Side-chain swaps in a minibinder against an mRNA interferase

The target was an mRNA interferase from the PVC group of bacteria.

Target sequence: MSDSFPKRGEIFWVCLDPTVGTEVKKTRPGLILSNNSSNKFSKRVIIAPITSSTEKCFQFQARIQMPKGVKKVMLDQIRSVDKVRLRGQICSVSQSEMQEVERALRVALALK

Starting binder sequence: HDEEDFSEEGQRRRARRYIRRLRRALERAERGELTEEEAERLMAEAFEELEEDKEEGIEEAFYNRGLVALLFLSYEIADVARRNS

The two are predicted to dock like this:
Amino acid sequence: MSDSFPKRGEIFWVCLDPTVGTEVKKTRPGLILSNNSSNKFSKRVIIAPITSSTEKCFQFQARIQMPKGVKKVMLDQIRSVDKVRLRGQICSVSQSEMQEVERALRVALALK
Amino acid sequence: HDEEDFSEEGQRRRARRYIRRLRRALERAERGELTEEEAERLMAEAFEELEEDKEEGIEEAFYNRGLVALLFLSYEIADVARRNS
């Protein structure tokens, strides 16, 4: 039973600031999208950023429940980040929420 | 002095090259020619190349679409390579 690597469906604080050292200046929530084989062996993970909730949720976005309320996952803004940028885990999405994220990701793929 | 082209046409050409590269990797995996580790390395290289192009100024829309396509293809390649290795 190992928690040695981030897993698909987990939400972390992610440091996206390129500042020097290990001090965190700004972090944002991010949902791990990459598969667990990649998450275990790669130095990088793929994340989707999470924004404060809005009243409108487009089809390439997905609603998820977080401790501070419903938030939106932005599937049109996914990025690859080095694991060293991951800070603390916040929560995990449910299986049904992950299925909704996957649906939104397919919509994002179909957009031109 | 480099040959990179960030016009609209150049960006489309690069996006097609990323996808074509991963599609070829899927074909190799189906033939049993890639291990899981090799497939992961190839996928990581493709993602890193796309990130480098973003830093050099490709449009956000092309970057996002390419990243989504690479993510889905990476799932397929990893699954096939795992079954065949």

Nothing was tested in the laboratory, so every structure and every change in binding described here is a computed prediction.

Variant 1. The first swap was A78D, in helix 3 of the binder. The starting design could not be placed reliably on the target, so the alanine had no known partners. The swap was predicted to boost binding. The binder now settled into a defined position, with D78 lying against the target's N35 and forming a hydrogen bond to it. A carboxylate can accept a hydrogen bond from an asparagine amide, which alanine's methyl group cannot do, and this may have helped fix the helix in place. The variant became the parent sequence, the best design so far and the basis for the next swap.

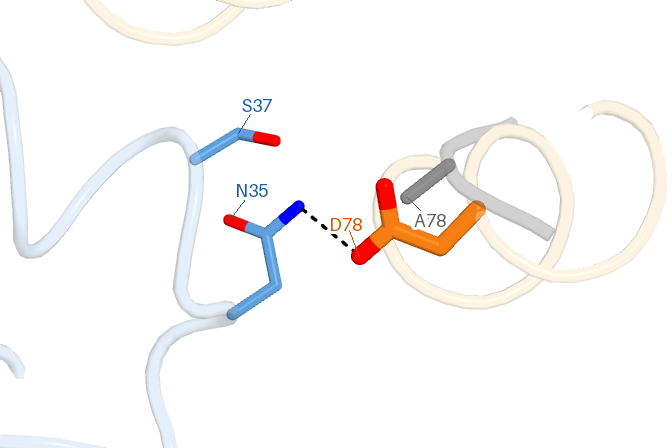
A78D near the target's N35 and S37, with the old binder laid onto the new pose, the old side chain in gray, the new one in orange and target residues in blue. Each close-up shows one of several predicted models, with close polar atoms joined by dashes; the text follows the consensus of the predictions, so the two can differ.

Variant 2. D78T replaced the binder aspartate that had just made its hydrogen bond to the target's N35. Predicted binding was reduced, and the complex lost its well-defined arrangement. Threonine can also form hydrogen bonds, but it is uncharged, branched close to the backbone and shorter in reach. Since neither alanine nor threonine gave a reliable placement, aspartate's charge or geometry probably mattered more than polarity alone. D78 stayed.

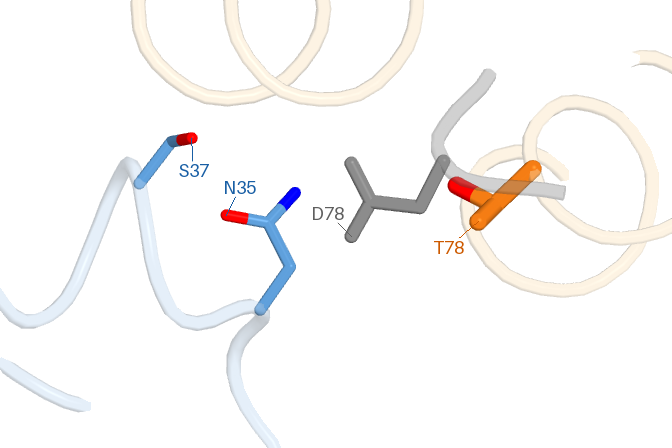
D78T, shown with the target's N35 and S37.

Variant 3. L71F altered a helix 3 leucine that nestled among the target's L33, S34, I46 and L105. The predicted effect was strongly negative, and no dependable binding mode emerged. Both residues are hydrophobic, as is most of this patch, so shape was the likelier problem: a rigid, flat ring may not have fitted the space that held leucine. The parent sequence kept L71.

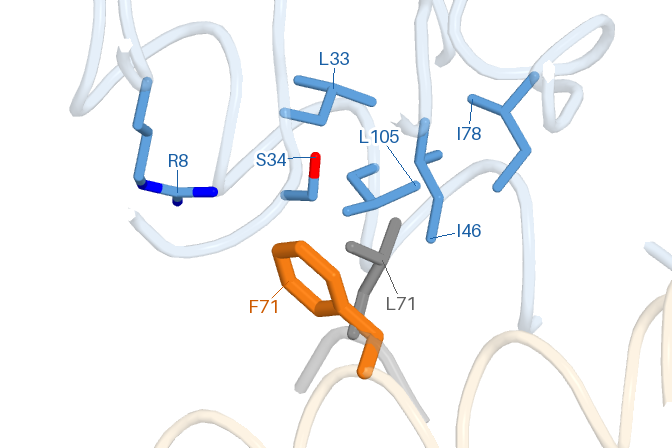
L71F amid the target's R8, L33, S34, I46, I78 and L105.

Variant 4. In E76I, the outgoing helix 3 glutamate had only grazed the target's R106. This variant was expected to be a weaker binder, and its position on the target was uncertain. So faint a contact does not explain the result well. Glutamate may have offered a longer-range attraction to the arginine, or simply suited an exposed position better than a greasy side chain did. The swap was dropped.

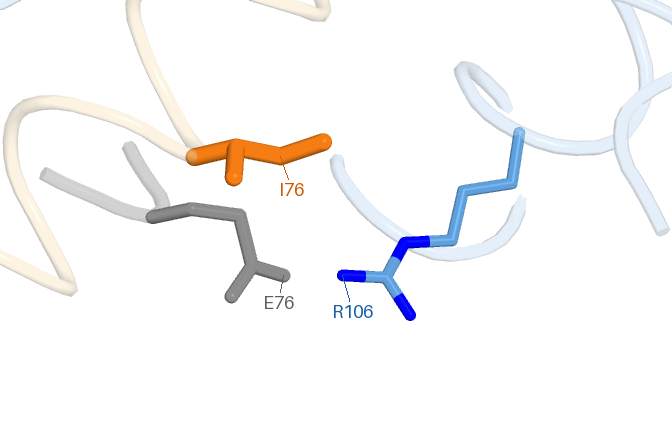
E76I beside the target's R106.

Variant 5. E51Y fell in helix 2, where the binder's glutamate rested against the target's R44, formed a salt bridge with it and hydrogen-bonded to the target's S80. The swap was computed to be unfavorable and left the binder without a clear placement. Tyrosine has a hydrogen-bonding hydroxyl, but it is bulkier and lacks the negative charge that complements arginine. Loss of the salt bridge was a plausible cause, and E51 was retained.

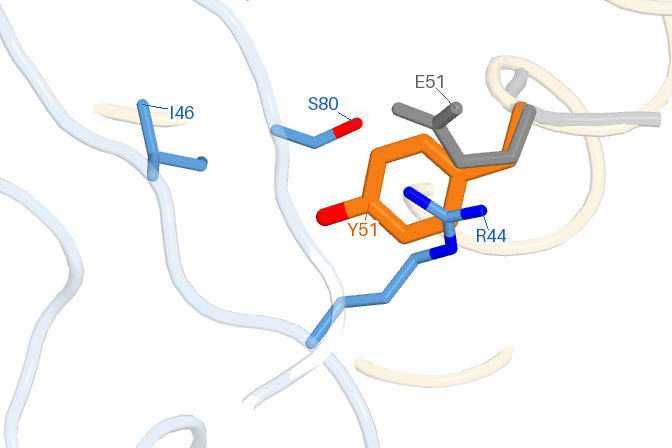
E51Y with the target's R44, I46 and S80.

Variant 6. Two swaps were made together, M43A in helix 2 and F72W in helix 3. The binder's M43 had brushed the target's N35, S37 and S38, while its F72 leaned on the target's R106 and L109. The pair was predicted to diminish binding, and the model could not settle on a complex. The larger tryptophan may have crowded its neighbors, or trimming the methionine may have removed support within the binder. Neither swap was tried alone, so the cause remained open, and both were discarded.

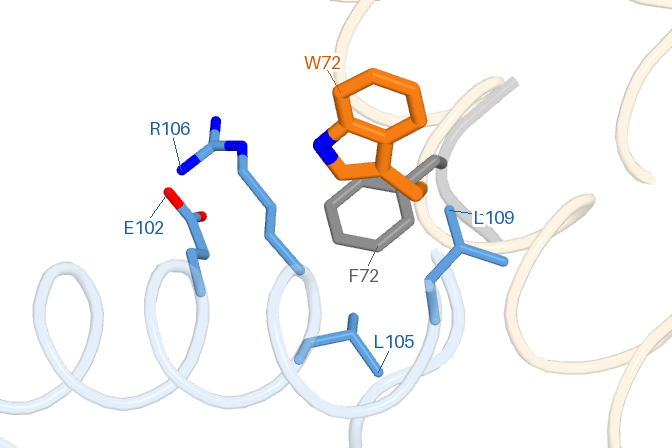
F72W near the target's E102, L105, R106 and L109.

Variant 7. A69P changed a helix 3 alanine that made only glancing contact with the target's L109. Predicted binding was sharply reduced, with no trustworthy pose. The explanation probably lay in the backbone. Proline lacks the amide hydrogen that a helix needs for its internal hydrogen bonds, and a kink here could have displaced the binder's V68, L71 and F72, all of which met the target. The parent sequence was left as it was.

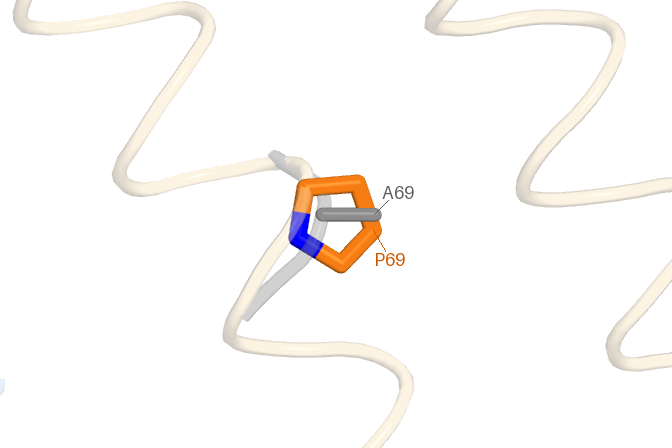
A69P, with no target residue close enough to be drawn.

Variant 8. R65Q exchanged a helix 3 arginine that lay alongside the target's K112. Predicted binding was essentially unchanged. The glutamine gave up that contact and only skimmed the target's L109. Arginine next to lysine brings like charges together, so the original contact may have been worth little, and another long polar residue served about as well. With no clear gain, R65 remained.

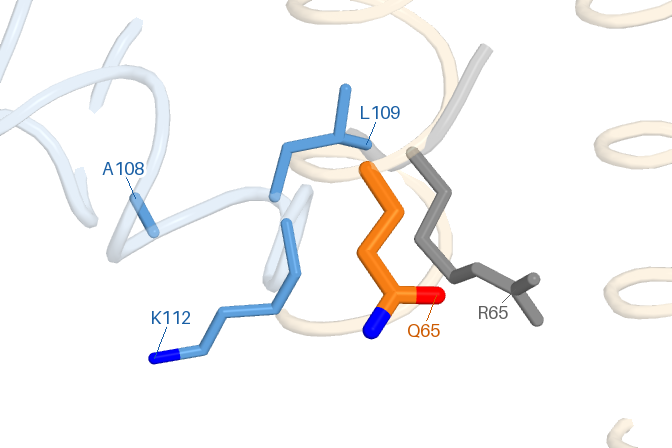
R65Q with the target's A108, L109 and K112.

Variant 9. A69S returned to the binder alanine at the fringe of the target's L109. The predicted effect was neutral. Serine made no consistent contact with the target, and the binder's L71 lost its contact with the target's S34 at no evident cost. Read alongside the proline variant, this suggested that position 69 needed to preserve the helix more than it needed to touch the target. The alanine was kept.

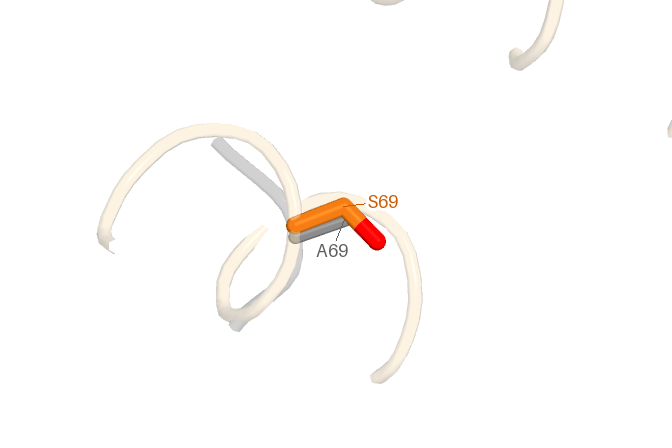
A69S, with no target residue within drawing range.

Variant 10. E51V revisited the helix 2 glutamate that paired with the target's R44 and hydrogen-bonded to its S80. Binding was predicted to diminish, and the binder's placement became unreliable. Valine's side chain can make neither interaction, and it is also less suited to a helix. A large aromatic residue and a small aliphatic one had now given similar results, which pointed to the missing carboxylate as the common cause. E51 again stayed.

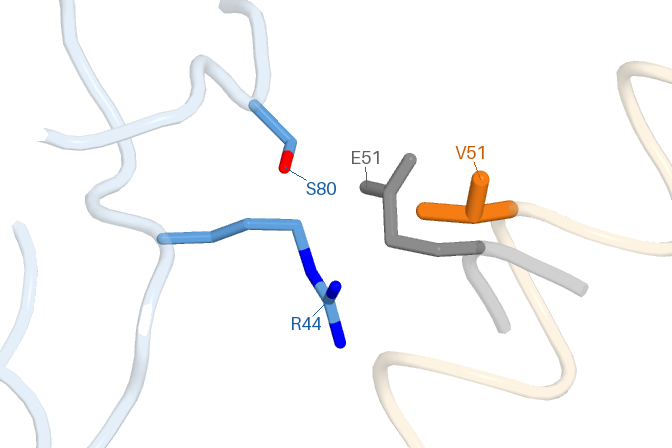
E51V next to the target's R44 and S80.

Variant 11. With S74Y, the residue replaced was a helix 3 serine in light contact with the target's N35. The variant was expected to be a much weaker binder, and no convincing complex was obtained. A side chain that touches little does not necessarily have room to grow. Position 74 sits between L71 and D78 on the same face of the binder's helix, and a tyrosine ring there may have held that face away from the target. The swap was not carried forward.

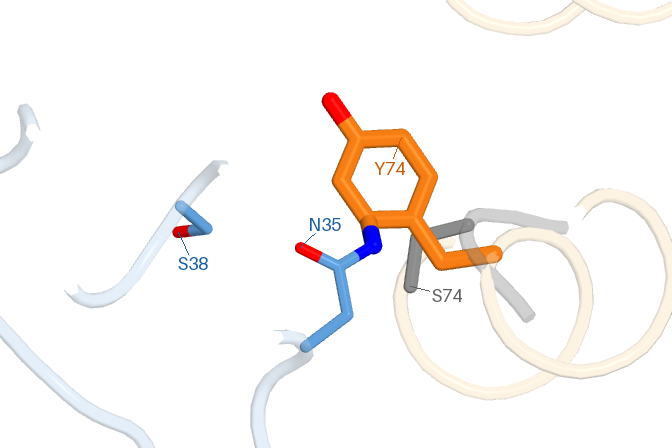
S74Y, drawn with the target's N35 and S38.

Variant 12. V68W and Y75L were introduced together in helix 3. The binder's V68 sat against the target's I78, L105 and L109, and its Y75 lay along the target's R8 while hydrogen-bonding to the backbone of the target's L33. The combination was computed to be unfavorable, and the pose was no longer well determined. Tryptophan may have overfilled the hydrophobic patch, and leucine had no hydroxyl for the backbone bond. Either could have been responsible, and neither was kept.

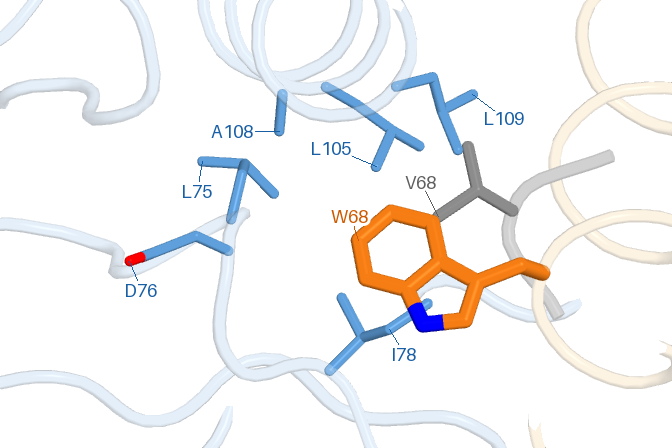
V68W among the target's L75, D76, I78, L105, A108 and L109.

Variant 13. E40R in helix 2 was paired with V68I in helix 3. The binder's E40 had touched the target's S37, and its V68 had contacted the target's I78, L105 and L109. Predicted binding was greatly improved. R40 now lay against the target's F41, while I68 kept valine's partners and also reached the target's A108. Elsewhere, the binder's S74 gained a hydrogen bond to the target's N35, although its E51 lost the hydrogen bond to S80 and its L71 lost contact with S34. Arginine can interact well with an aromatic ring, and isoleucine's extra carbon may have filled the hydrophobic patch more snugly. The gain could not be assigned to either swap alone, and both entered the new parent sequence.

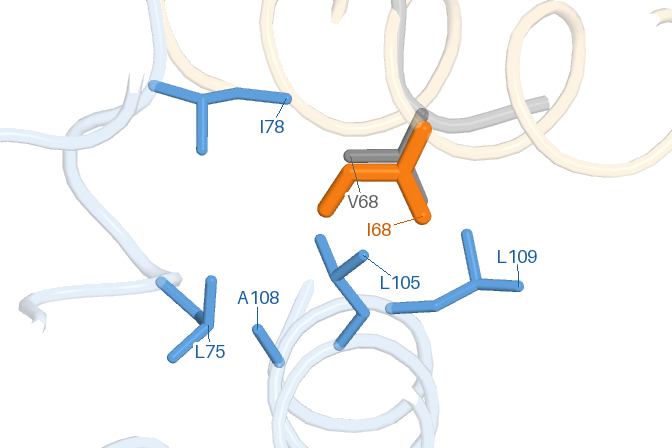
V68I with the target's L75, I78, L105, A108 and L109.

Variant 14. I68M replaced the new binder isoleucine, which was seated among the target's I78, L105, A108 and L109. The predicted effect was negative. Methionine held on to I78 and L109 but traded L105 and A108 for the target's charged D76. The binder's L71 picked up the L105 contact, and its K54 was no longer close to the like-charged R79 of the target, but its Y63 lost a hydrogen bond to the backbone of the target's S80. A long, flexible chain seemed to fit this site less well than a compact, branched one, so I68 was retained.

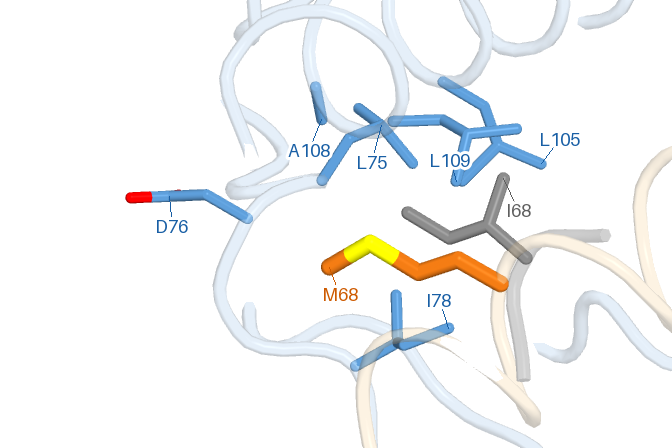
I68M surrounded by the target's L75, D76, I78, L105, A108 and L109.

Variant 15. Y75Q altered a helix 3 tyrosine that lay against the target's R8 and N35 and formed hydrogen bonds with R8 and the backbone of the target's L33. This swap was predicted to diminish binding. Glutamine only brushed R8 and N35 and made neither hydrogen bond. The binder's K54 again lost its proximity to the target's R79, but any relief from repulsion was evidently too small to compensate. Tyrosine probably suited the site because its ring supplied a broad surface while holding a hydroxyl in position. The parent sequence kept Y75.

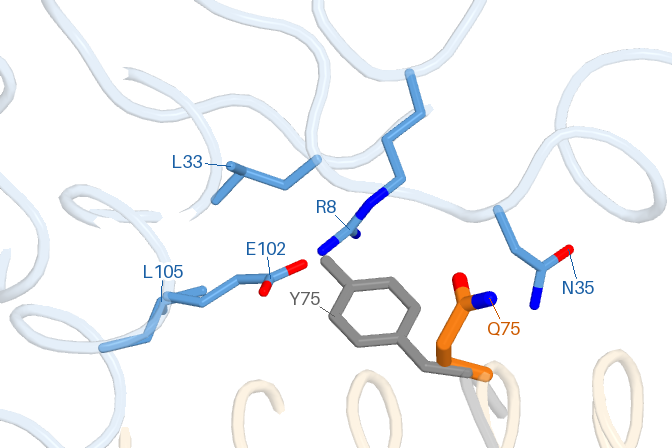
Y75Q with the target's R8, L33, N35, E102 and L105.

Variant 16. N64R changed a helix 3 asparagine that touched the target's D76 and hydrogen-bonded to the backbone of the target's I78. The swap was computed to be favorable. Arginine stayed against D76 and exchanged the I78 bond for hydrogen bonds to the backbone of the target's A108 and L111. Its length probably let it reach carbonyl groups at the end of a target helix, which are good partners for a positively charged hydrogen-bond donor. The nearby negative charge of D76 may also have helped, though no salt bridge was seen. The swap was carried forward.

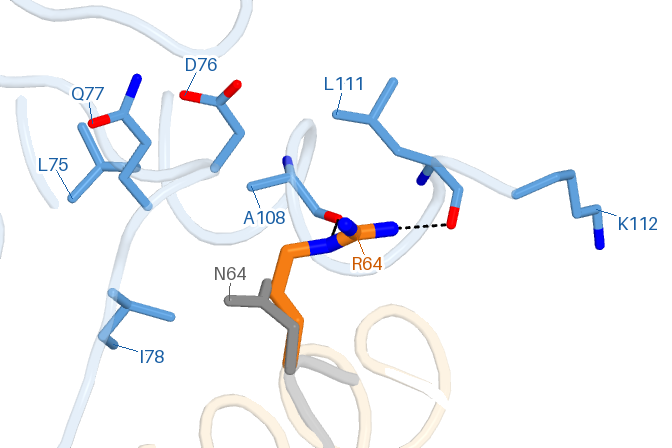
N64R with the target's L75, D76, Q77, I78, A108, L111 and K112.

Variant 16 was the best design overall, carrying E40R, N64R, V68I and A78D. It was expected to be a much stronger binder than the starting design, and its interface was modelled with confidence.

Final binder sequence: HDEEDFSEEGQRRRARRYIRRLRRALERAERGELTEEEARRLMAEAFEELEEDKEEGIEEAFYRRGLIALLFLSYEIDDVARRNS

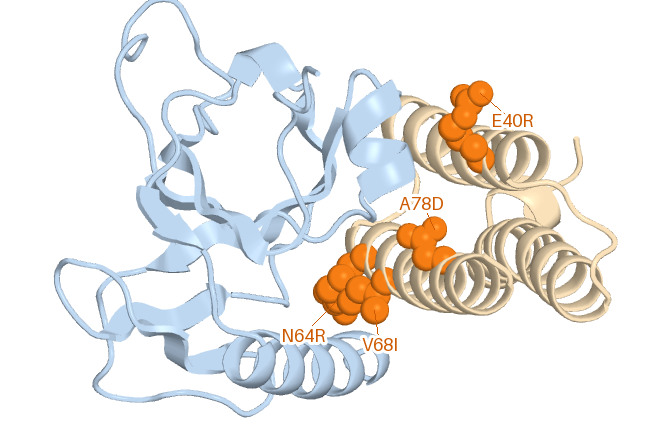
The whole final complex, with the target in pale blue, the binder in pale orange and the side chains that differ from the start as orange spheres.

For this target, the predictions favored an unbroken helix 3 laid across the hydrophobic surface formed by the target's L33, I46, I78, L105, A108 and L109. The binder's L67, I68, L71 and F72 covered that surface, with F47 of helix 2 joining at the target's I46. Medium-sized, branched side chains were preferred at the center: isoleucine over methionine at binder position 68, and leucine over phenylalanine at 71. The binder's F47, Y63 and L67 were never varied, so their value was inferred from contacts alone.

Around this core, the predictions favored specific polar partners. At one end of the helix, the binder's R64 bonded to the backbone of the target's A108 and L111, and its Y63 to the backbone of S80. At the other, a small serine at binder position 74 and an aspartate at 78 met the target's N35, although D78 touched it without a hydrogen bond in the final model. Tyrosine at binder position 75 engaged the target's R8 and L33. In helix 2, position 51 called for glutamate opposite the target's R44, while arginine at 40 met the target's F41 but was only tested together with V68I.

The binder's positions 65 and 69 tolerated mild changes. The predictions disfavored proline at 69, aromatic rings at 71 or 74, glutamine in place of tyrosine at 75, and the uncharged replacements tried for the acidic residues at 51, 76 and 78.